Side-chain replacements in a nanobody modelled against ribosomal protein bS6

Target, small ribosomal subunit protein bS6 from Patulibacter: MAAPAPSYDLVLLLHASAEDEARQKLAVDLDKLIQGQGTILEGREWGVRQLAYPIGDETKAEYRVFRFQGPAELLNELNRQLKINDVVLRHRIIKLQRNPVDLPDLAEIDAAAAAAA

Starting nanobody (VHH): EVQLVESGGGLVQPGGSLRLSCAASGFTISNFPMAWFRQAPGKEREGVSGIKIKRGSTYYADSVKGRFTISSDNAKNTVYLQMNSLRPEDTAVYYCARGPLFSPVGLREKNYAYWGKGTLVTVSS

The site comprises a helical face of the target, running from Asp20 to Gln35, and the neighbouring strand residues Ile40 to Glu45, Arg64 and Phe66. The nanobody meets it mainly through CDR3. All structures and outcomes here are computed from a structural model, so the effects are plausible but untested. Numbering is sequential along each chain, without an antibody scheme. Each mutant is compared with the parent, the best design so far. Replaced residues belong to the binder, and the partners they touch belong to the target.

Pro100Val/Leu101Phe/Phe102Gln/Arg108Lys alters CDR3. Pro100 lies against the target's Ala27, Val28 and Asp31; Leu101 against Ile40, Glu42 and Phe66; and Phe102 across Gly43 to Glu45, Arg64 and Phe66. Arg108 forms a salt bridge with Glu21. Predicted binding is weaker. Val100 keeps the proline's partners and Gln102 hydrogen-bonds to the Arg44 backbone, but strand packing thins and the salt bridges from binder positions 108 and 110 to Glu21 disappear. Either loss could contribute.

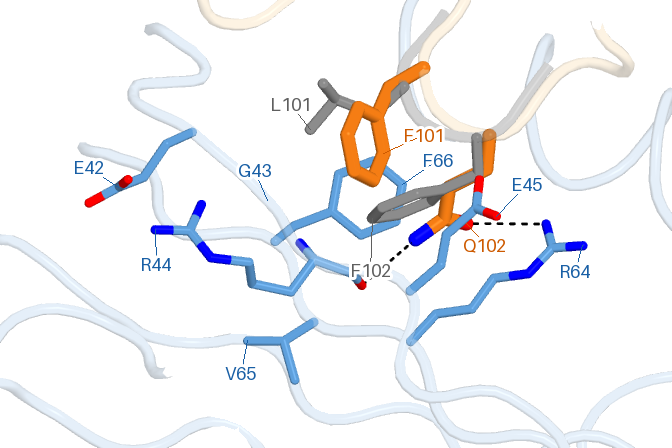
Phe102Gln and Leu101Phe near target Glu42 to Glu45 and Phe66, with old side chains gray, new ones orange and target residues blue. Here and below, any dashes link polar atoms that lie close in one sampled model; only those that persist from model to model count as bonds in the text.

Gly99Ala/Leu101Trp/Phe102Leu/Pro104His changes the same strand-facing pair, along with Gly99, which grazes Asp31, and Pro104, which grazes Gln24. The mutant scores below the parent. Trp101 packs only against Gly43, while Leu102 reaches Ala27, Glu45 and Arg64. Neither covers the target's Phe66, suggesting a poorer hydrophobic fit despite the larger ring at 101.

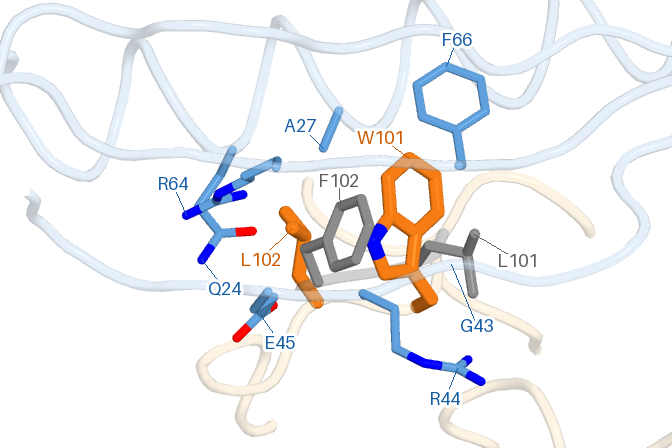
Phe102Leu and Leu101Trp with target Ala27, Gly43 to Glu45, Arg64 and Phe66.

Arg98Asn/Phe102His replaces the CDR3 arginine that pairs with Asp31 and the ring that covers the strands. Predicted binding is much weaker, and the model finds no reliable pose. Asparagine lacks arginine's charge and reach, and histidine is more polar than phenylalanine, but their effects cannot be separated.

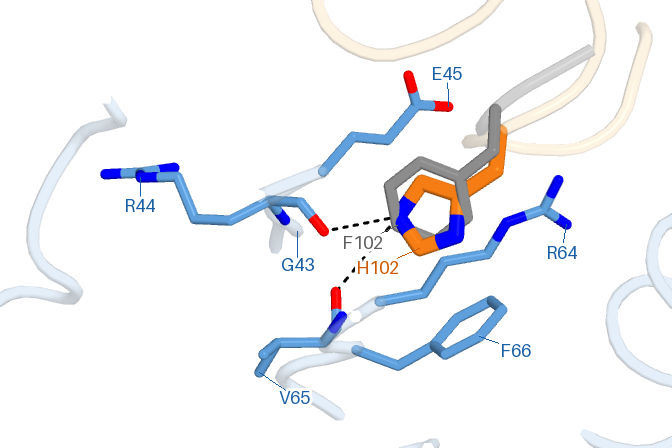
Phe102His beside target Gly43 to Glu45 and Arg64 to Phe66.

Phe102Gly/Lys110Ser removes that same ring and shortens Lys110, a CDR3 partner of Glu21. The pair is predicted to diminish binding sharply. Gly102 only brushes Glu45 and Arg64, and Ser110 forms no salt bridge. The binder's Leu101 gains contact with Gly43, but the strand surface vacated by the ring probably remains poorly filled.

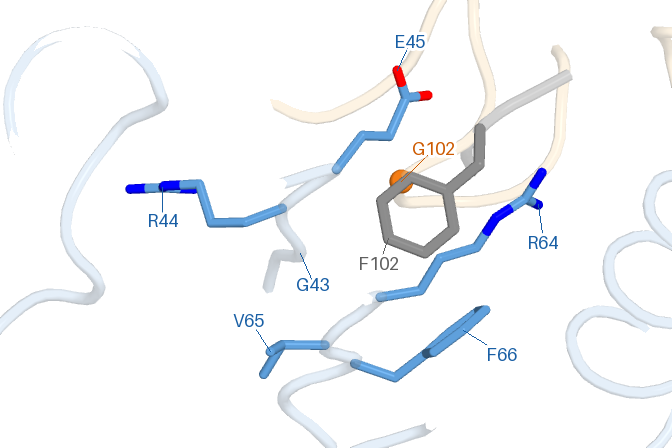
Phe102Gly beside target Gly43 to Glu45, Arg64 and Phe66.

Pro100Val/Pro104Lys replaces the proline resting on Ala27, Val28 and Asp31 and the one skimming Gln24. It is predicted to boost binding and becomes the parent. Val100 preserves the helix packing, and Lys104 forms a salt bridge with Asp20, although the binder's Leu101 leaves Ile40 and Ser103 loses its hydrogen bond to Gln24. A positive charge plausibly suits this acidic end of the helix, and removing prolines may also let the loop adjust.

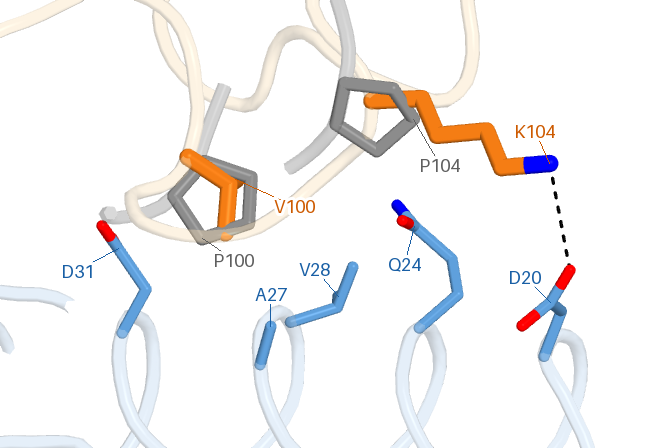
Pro100Val and Pro104Lys with target Asp20, Gln24, Ala27, Val28 and Asp31.

Val100Phe/Phe102Tyr/Lys110Gln/Asn111Ile alters the valine on the helix and the ring on the strands, together with Lys110, now just brushing Gln24 and Val28, and Asn111, which hydrogen-bonds to Gln24. It scores far below the parent. Tyr102 adds hydrogen bonds to the strand backbone, but Phe100 trades Ala27 for Lys32, Ile111 cannot keep the Gln24 bond, and Gln110 has no steady partner. The helix face may accommodate a ring at 100 poorly.

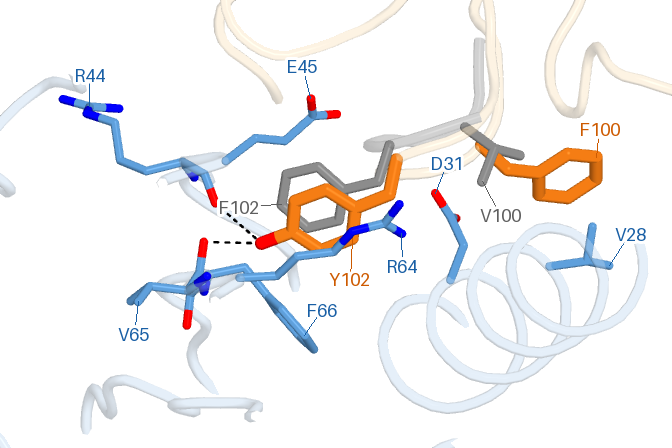
Phe102Tyr and Val100Phe with target Val28, Asp31, Arg44, Glu45 and Arg64 to Phe66.

Arg55Glu/Phe102Gln/Ser103Gly/Asn111Tyr combines a charge reversal at CDR2 Arg55, which has no steady partner, with changes to the strand-covering Phe102, to Ser103 near Gln24, and to Asn111, bonded to Gln24. Predicted binding is stronger, and this mutant becomes the parent. The pose shifts, and the Gln102 backbone hydrogen-bonds to the backbones of Gly43 and Glu45, much as adjacent strands pair. Leu101 now occupies the surface that Phe102 covered, Val100 reaches Phe66, and Tyr111 lies against Gln24, while Lys104 loses its bridge to Asp20. Flexible Gly103 may permit this rearrangement. Gln102 appeared earlier in a lower-scoring mutant, so the gain probably depends on the combination.

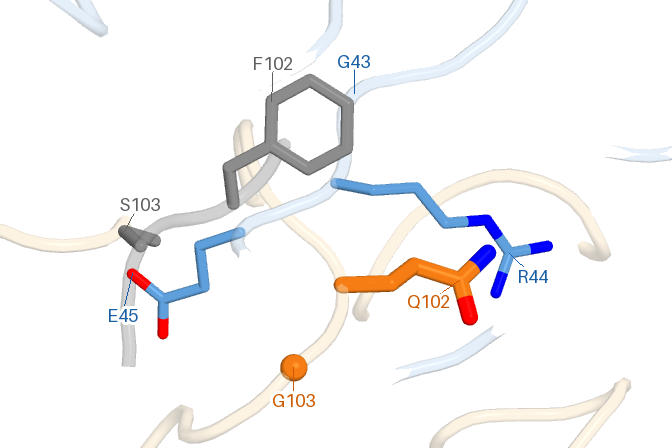
Phe102Gln and Ser103Gly by target Gly43 to Glu45, with the old binder laid onto the new pose.

Arg108Lys/Lys110Ser changes Arg108, currently without a steady partner, and Lys110, which now pairs with Asp20 and lies against Gln24. The mutant scores below the parent. Ser110 gives up the salt bridge and the pose moves, drawing the binder's Phe32 off Leu41 and Glu42, and Val100 off Phe66. This lost packing may matter as much as the charge.

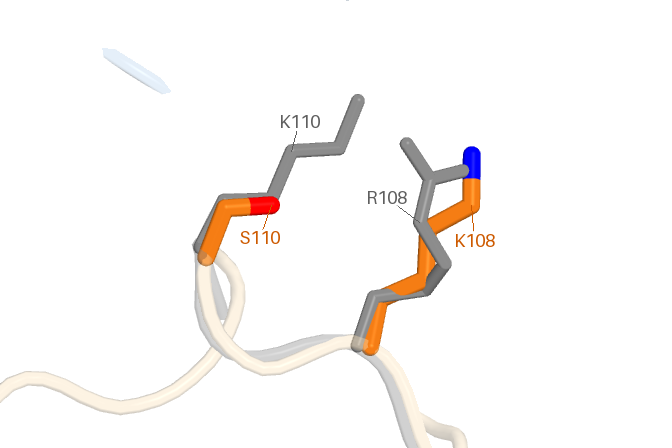
Lys110Ser and Arg108Lys, with the old binder laid onto the new pose and no target residue close enough to draw.

Phe32Arg/Lys110Phe replaces the CDR1 ring resting on Ile40, Leu41 and Glu42 and the lysine paired with Asp20. Predicted binding is far weaker. In a shifted pose, Arg32 bridges to Asp31, Phe110 lies against Glu21 and Gln24, and Lys104 regains Asp20. The new salt bridges apparently do not make up for the other changes, which include lost aromatic packing on the strand.

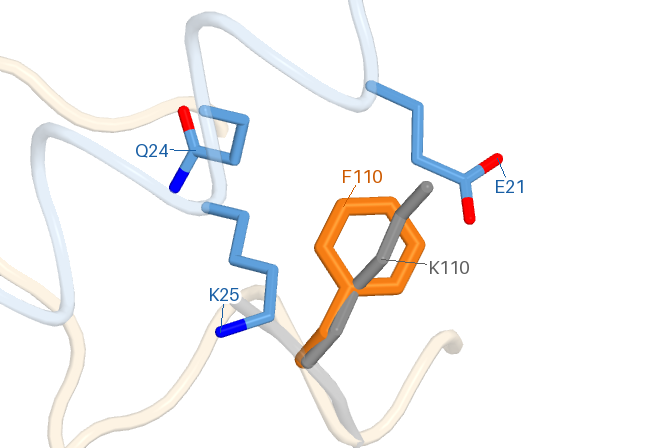
Lys110Phe near target Glu21, Gln24 and Lys25, with the old binder laid onto the new pose.

Leu101Arg/Gly103Ala/Tyr111Phe/Tyr114Arg alters the leucine seated between Ala27 and the strands, the glycine beside Glu45, the tyrosine on Gln24, and CDR3 Tyr114, which hydrogen-bonds to Asp31. The set is predicted to diminish binding greatly, and no dependable pose emerges. Placing a positive charge at 101, near the target's Arg44 and Arg64, is one likely cost.

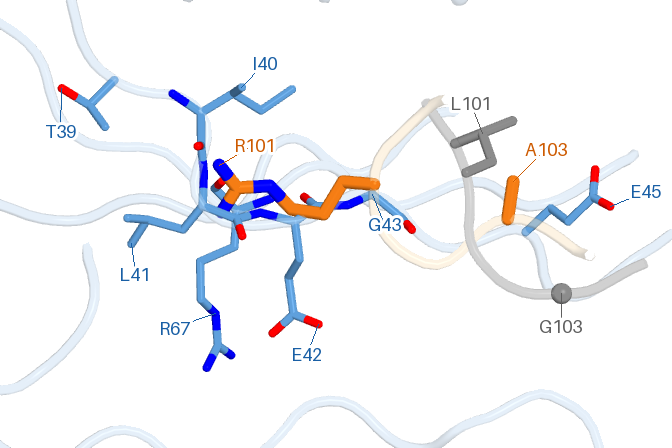
Leu101Arg and Gly103Ala near target Thr39 to Gly43, Glu45 and Arg67, with the mutant laid onto the parent's pose.

Leu101Phe/Lys110Ser enlarges the same leucine and removes the lysine's charge beside Asp20. It scores far below the parent. The pose shifts, with Phe101 moving toward Ile40 and Glu42 and the binder's Phe32 leaving Leu41 and Glu42. A new salt bridge from the binder's Lys52 to Glu45 does not compensate. The ring may fit the leucine's seat poorly.

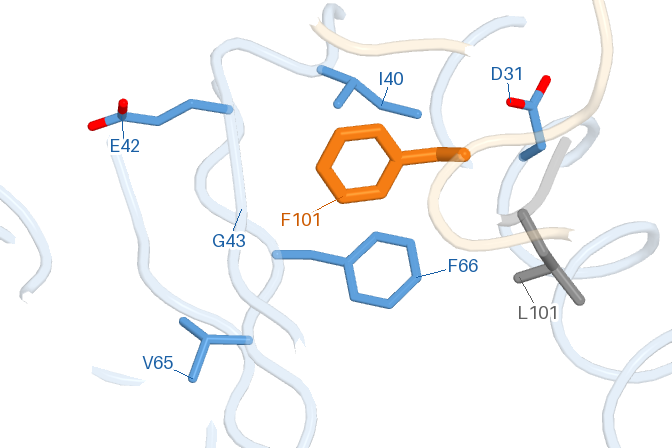
Leu101Phe with target Asp31, Ile40, Glu42, Gly43 and Phe66, the old binder laid onto the new pose.

Glu55Tyr/Leu101Phe pairs that enlargement with a change at CDR2 Glu55, which has no steady partner. Predicted binding is weaker. Tyr55 reaches the target's Asp105, and Phe101 keeps the leucine's partners, but Tyr114 loses its hydrogen bond to Asp31. Extra bulk at 101 may disturb the loop even when its own contacts survive.

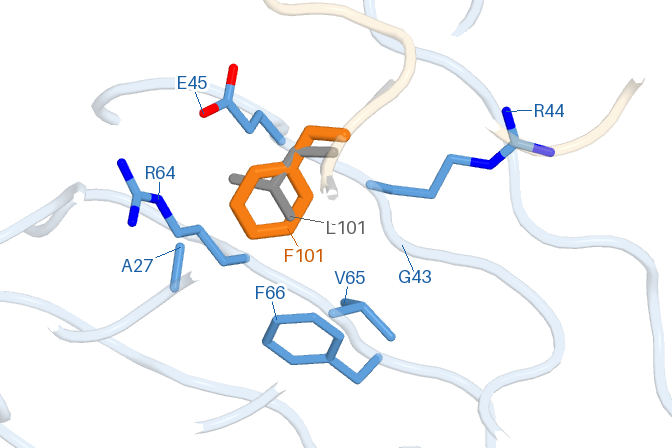
Leu101Phe among target Ala27, Gly43 to Glu45 and Arg64 to Phe66.

Phe32Val/Arg98Tyr/Gln102Leu/Tyr111Leu changes the ring on Ile40 to Glu42, the arginine paired with Asp31, the glutamine alongside Gly43 and Glu45, and the tyrosine on Gln24. The mutant scores far below the parent and cannot be placed with confidence. The earlier Arg98 mutant behaved likewise, suggesting that its salt bridge anchors the loop, though neither mutant isolates it.

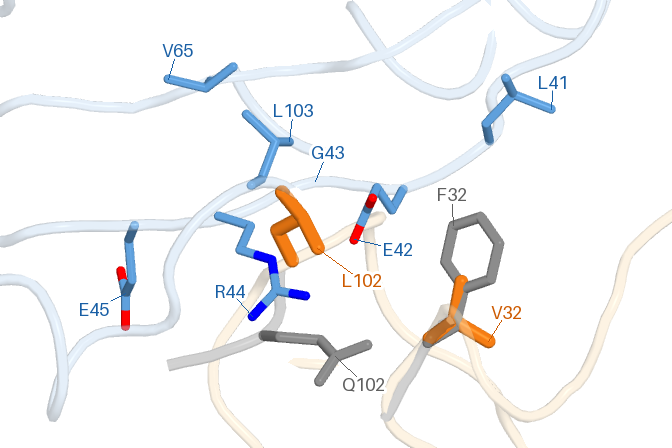
Gln102Leu and Phe32Val near target Leu41 to Glu45, with the mutant laid onto the parent's pose.

Lys54Gly/Leu101Phe/Val105Ile/Lys110Ser removes a CDR2 lysine close to the like-charged Arg44 and the lysine paired with Asp20. It also enlarges Leu101, on Ala27 and the strands, and CDR3 Val105, which has no steady partner. The combination is predicted to diminish binding. The repulsion is gone and Phe101 retains the leucine's partners, but Tyr114 again loses its Asp31 bond. Lys104 exchanges a backbone hydrogen bond to Glu45 for a salt bridge. Strain from the ring is again a plausible cause.

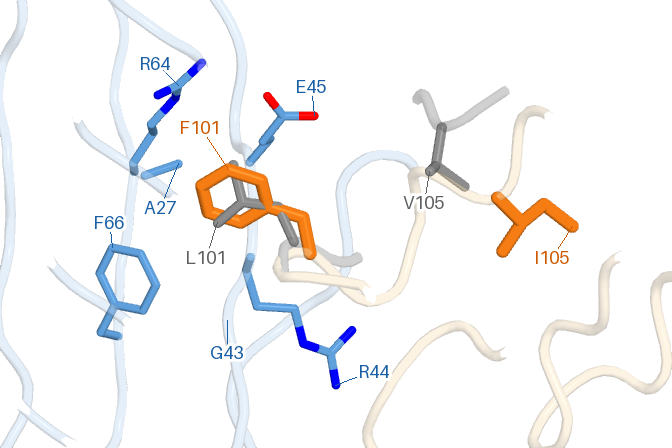
Leu101Phe and Val105Ile with target Ala27, Gly43 to Glu45, Arg64 and Phe66.

Lys52Ile/Lys54Gly/Gly106Ser/Lys110Ser removes the same lysines near Arg44 and Asp20, and changes CDR2 Lys52 and CDR3 Gly106, neither in steady contact. Predicted binding is stronger, and the mutant becomes the parent. The new side chains hardly touch the target, but Tyr111 now hydrogen-bonds to Asp20, Gln102 packs against Arg44, and Glu55 meets Asp105. Relief of repulsion near Arg44, with Leu101 retained, may explain the gain. The Lys110 salt bridge seems dispensable in this setting.

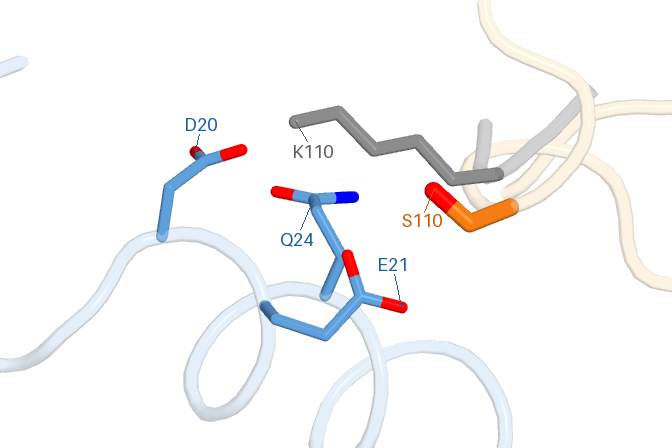
Lys110Ser near target Asp20, Glu21 and Gln24.

Phe32His/Gln102Leu replaces the ring on Ile40 to Glu42 and the glutamine that, besides pairing with the strand backbone, now hydrogen-bonds to Glu42. The mutant scores below the parent. Leu102 preserves the backbone pairing but cannot bond to Glu42, and His32 only grazes Asp31 and Ile40. Both changes probably loosen the hold on this strand.

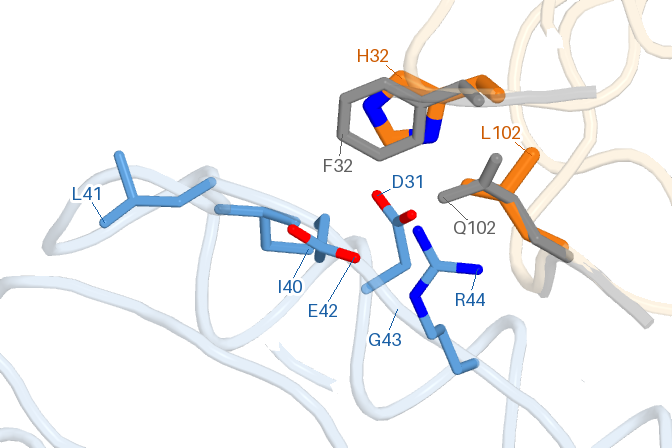
Gln102Leu and Phe32His with target Asp31 and Ile40 to Arg44.

The best design carries Lys52Ile/Lys54Gly/Arg55Glu/Pro100Val/Phe102Gln/Ser103Gly/Pro104Lys/Gly106Ser/Lys110Ser/Asn111Tyr. It scores far above the starting nanobody, and its interface is modelled with confidence.

Final sequence: EVQLVESGGGLVQPGGSLRLSCAASGFTISNFPMAWFRQAPGKEREGVSGIIIGEGSTYYADSVKGRFTISSDNAKNTVYLQMNSLRPEDTAVYYCARGVLQGKVSLRESYYAYWGKGTLVTVSS

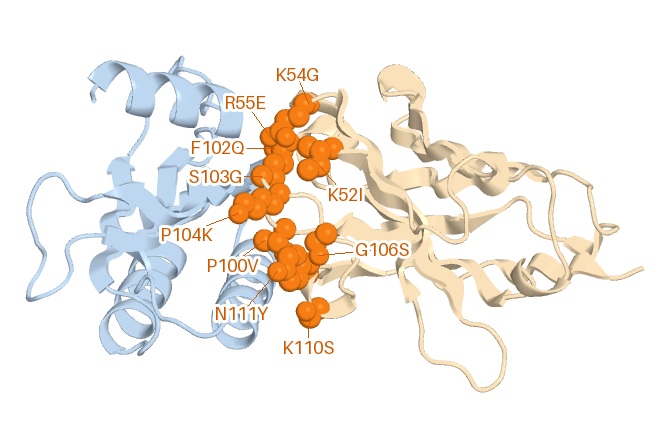
The final complex, with the target pale blue, the binder pale orange and side chains that differ from the start as orange spheres.

The predictions favor a binder that holds helix and strands together. On the helix, they favor Arg98 and Tyr114 bonded to the target's Asp31, a compact hydrophobic residue such as valine at 100, and Tyr111 against Gln24. The acidic Asp20 accepts a hydrogen bond from Tyr111 and a salt bridge from Arg108. On the strands, they favor Phe32 over Ile40 to Glu42, leucine at 101 between Ala27 and Phe66, and Gln102, followed by glycine, pairing with the Gly43 and Glu45 backbone while its side chain reaches Glu42.

The predictions disfavor rings or positive charge at 101, a ring at 100, and replacement of Phe32 or Arg98. Positive charge at 54, beside the target's Arg44, also appears best avoided, while an added salt bridge seems a poor trade for lost packing. Because every mutant combines replacements, these preferences are inferred from patterns across the series.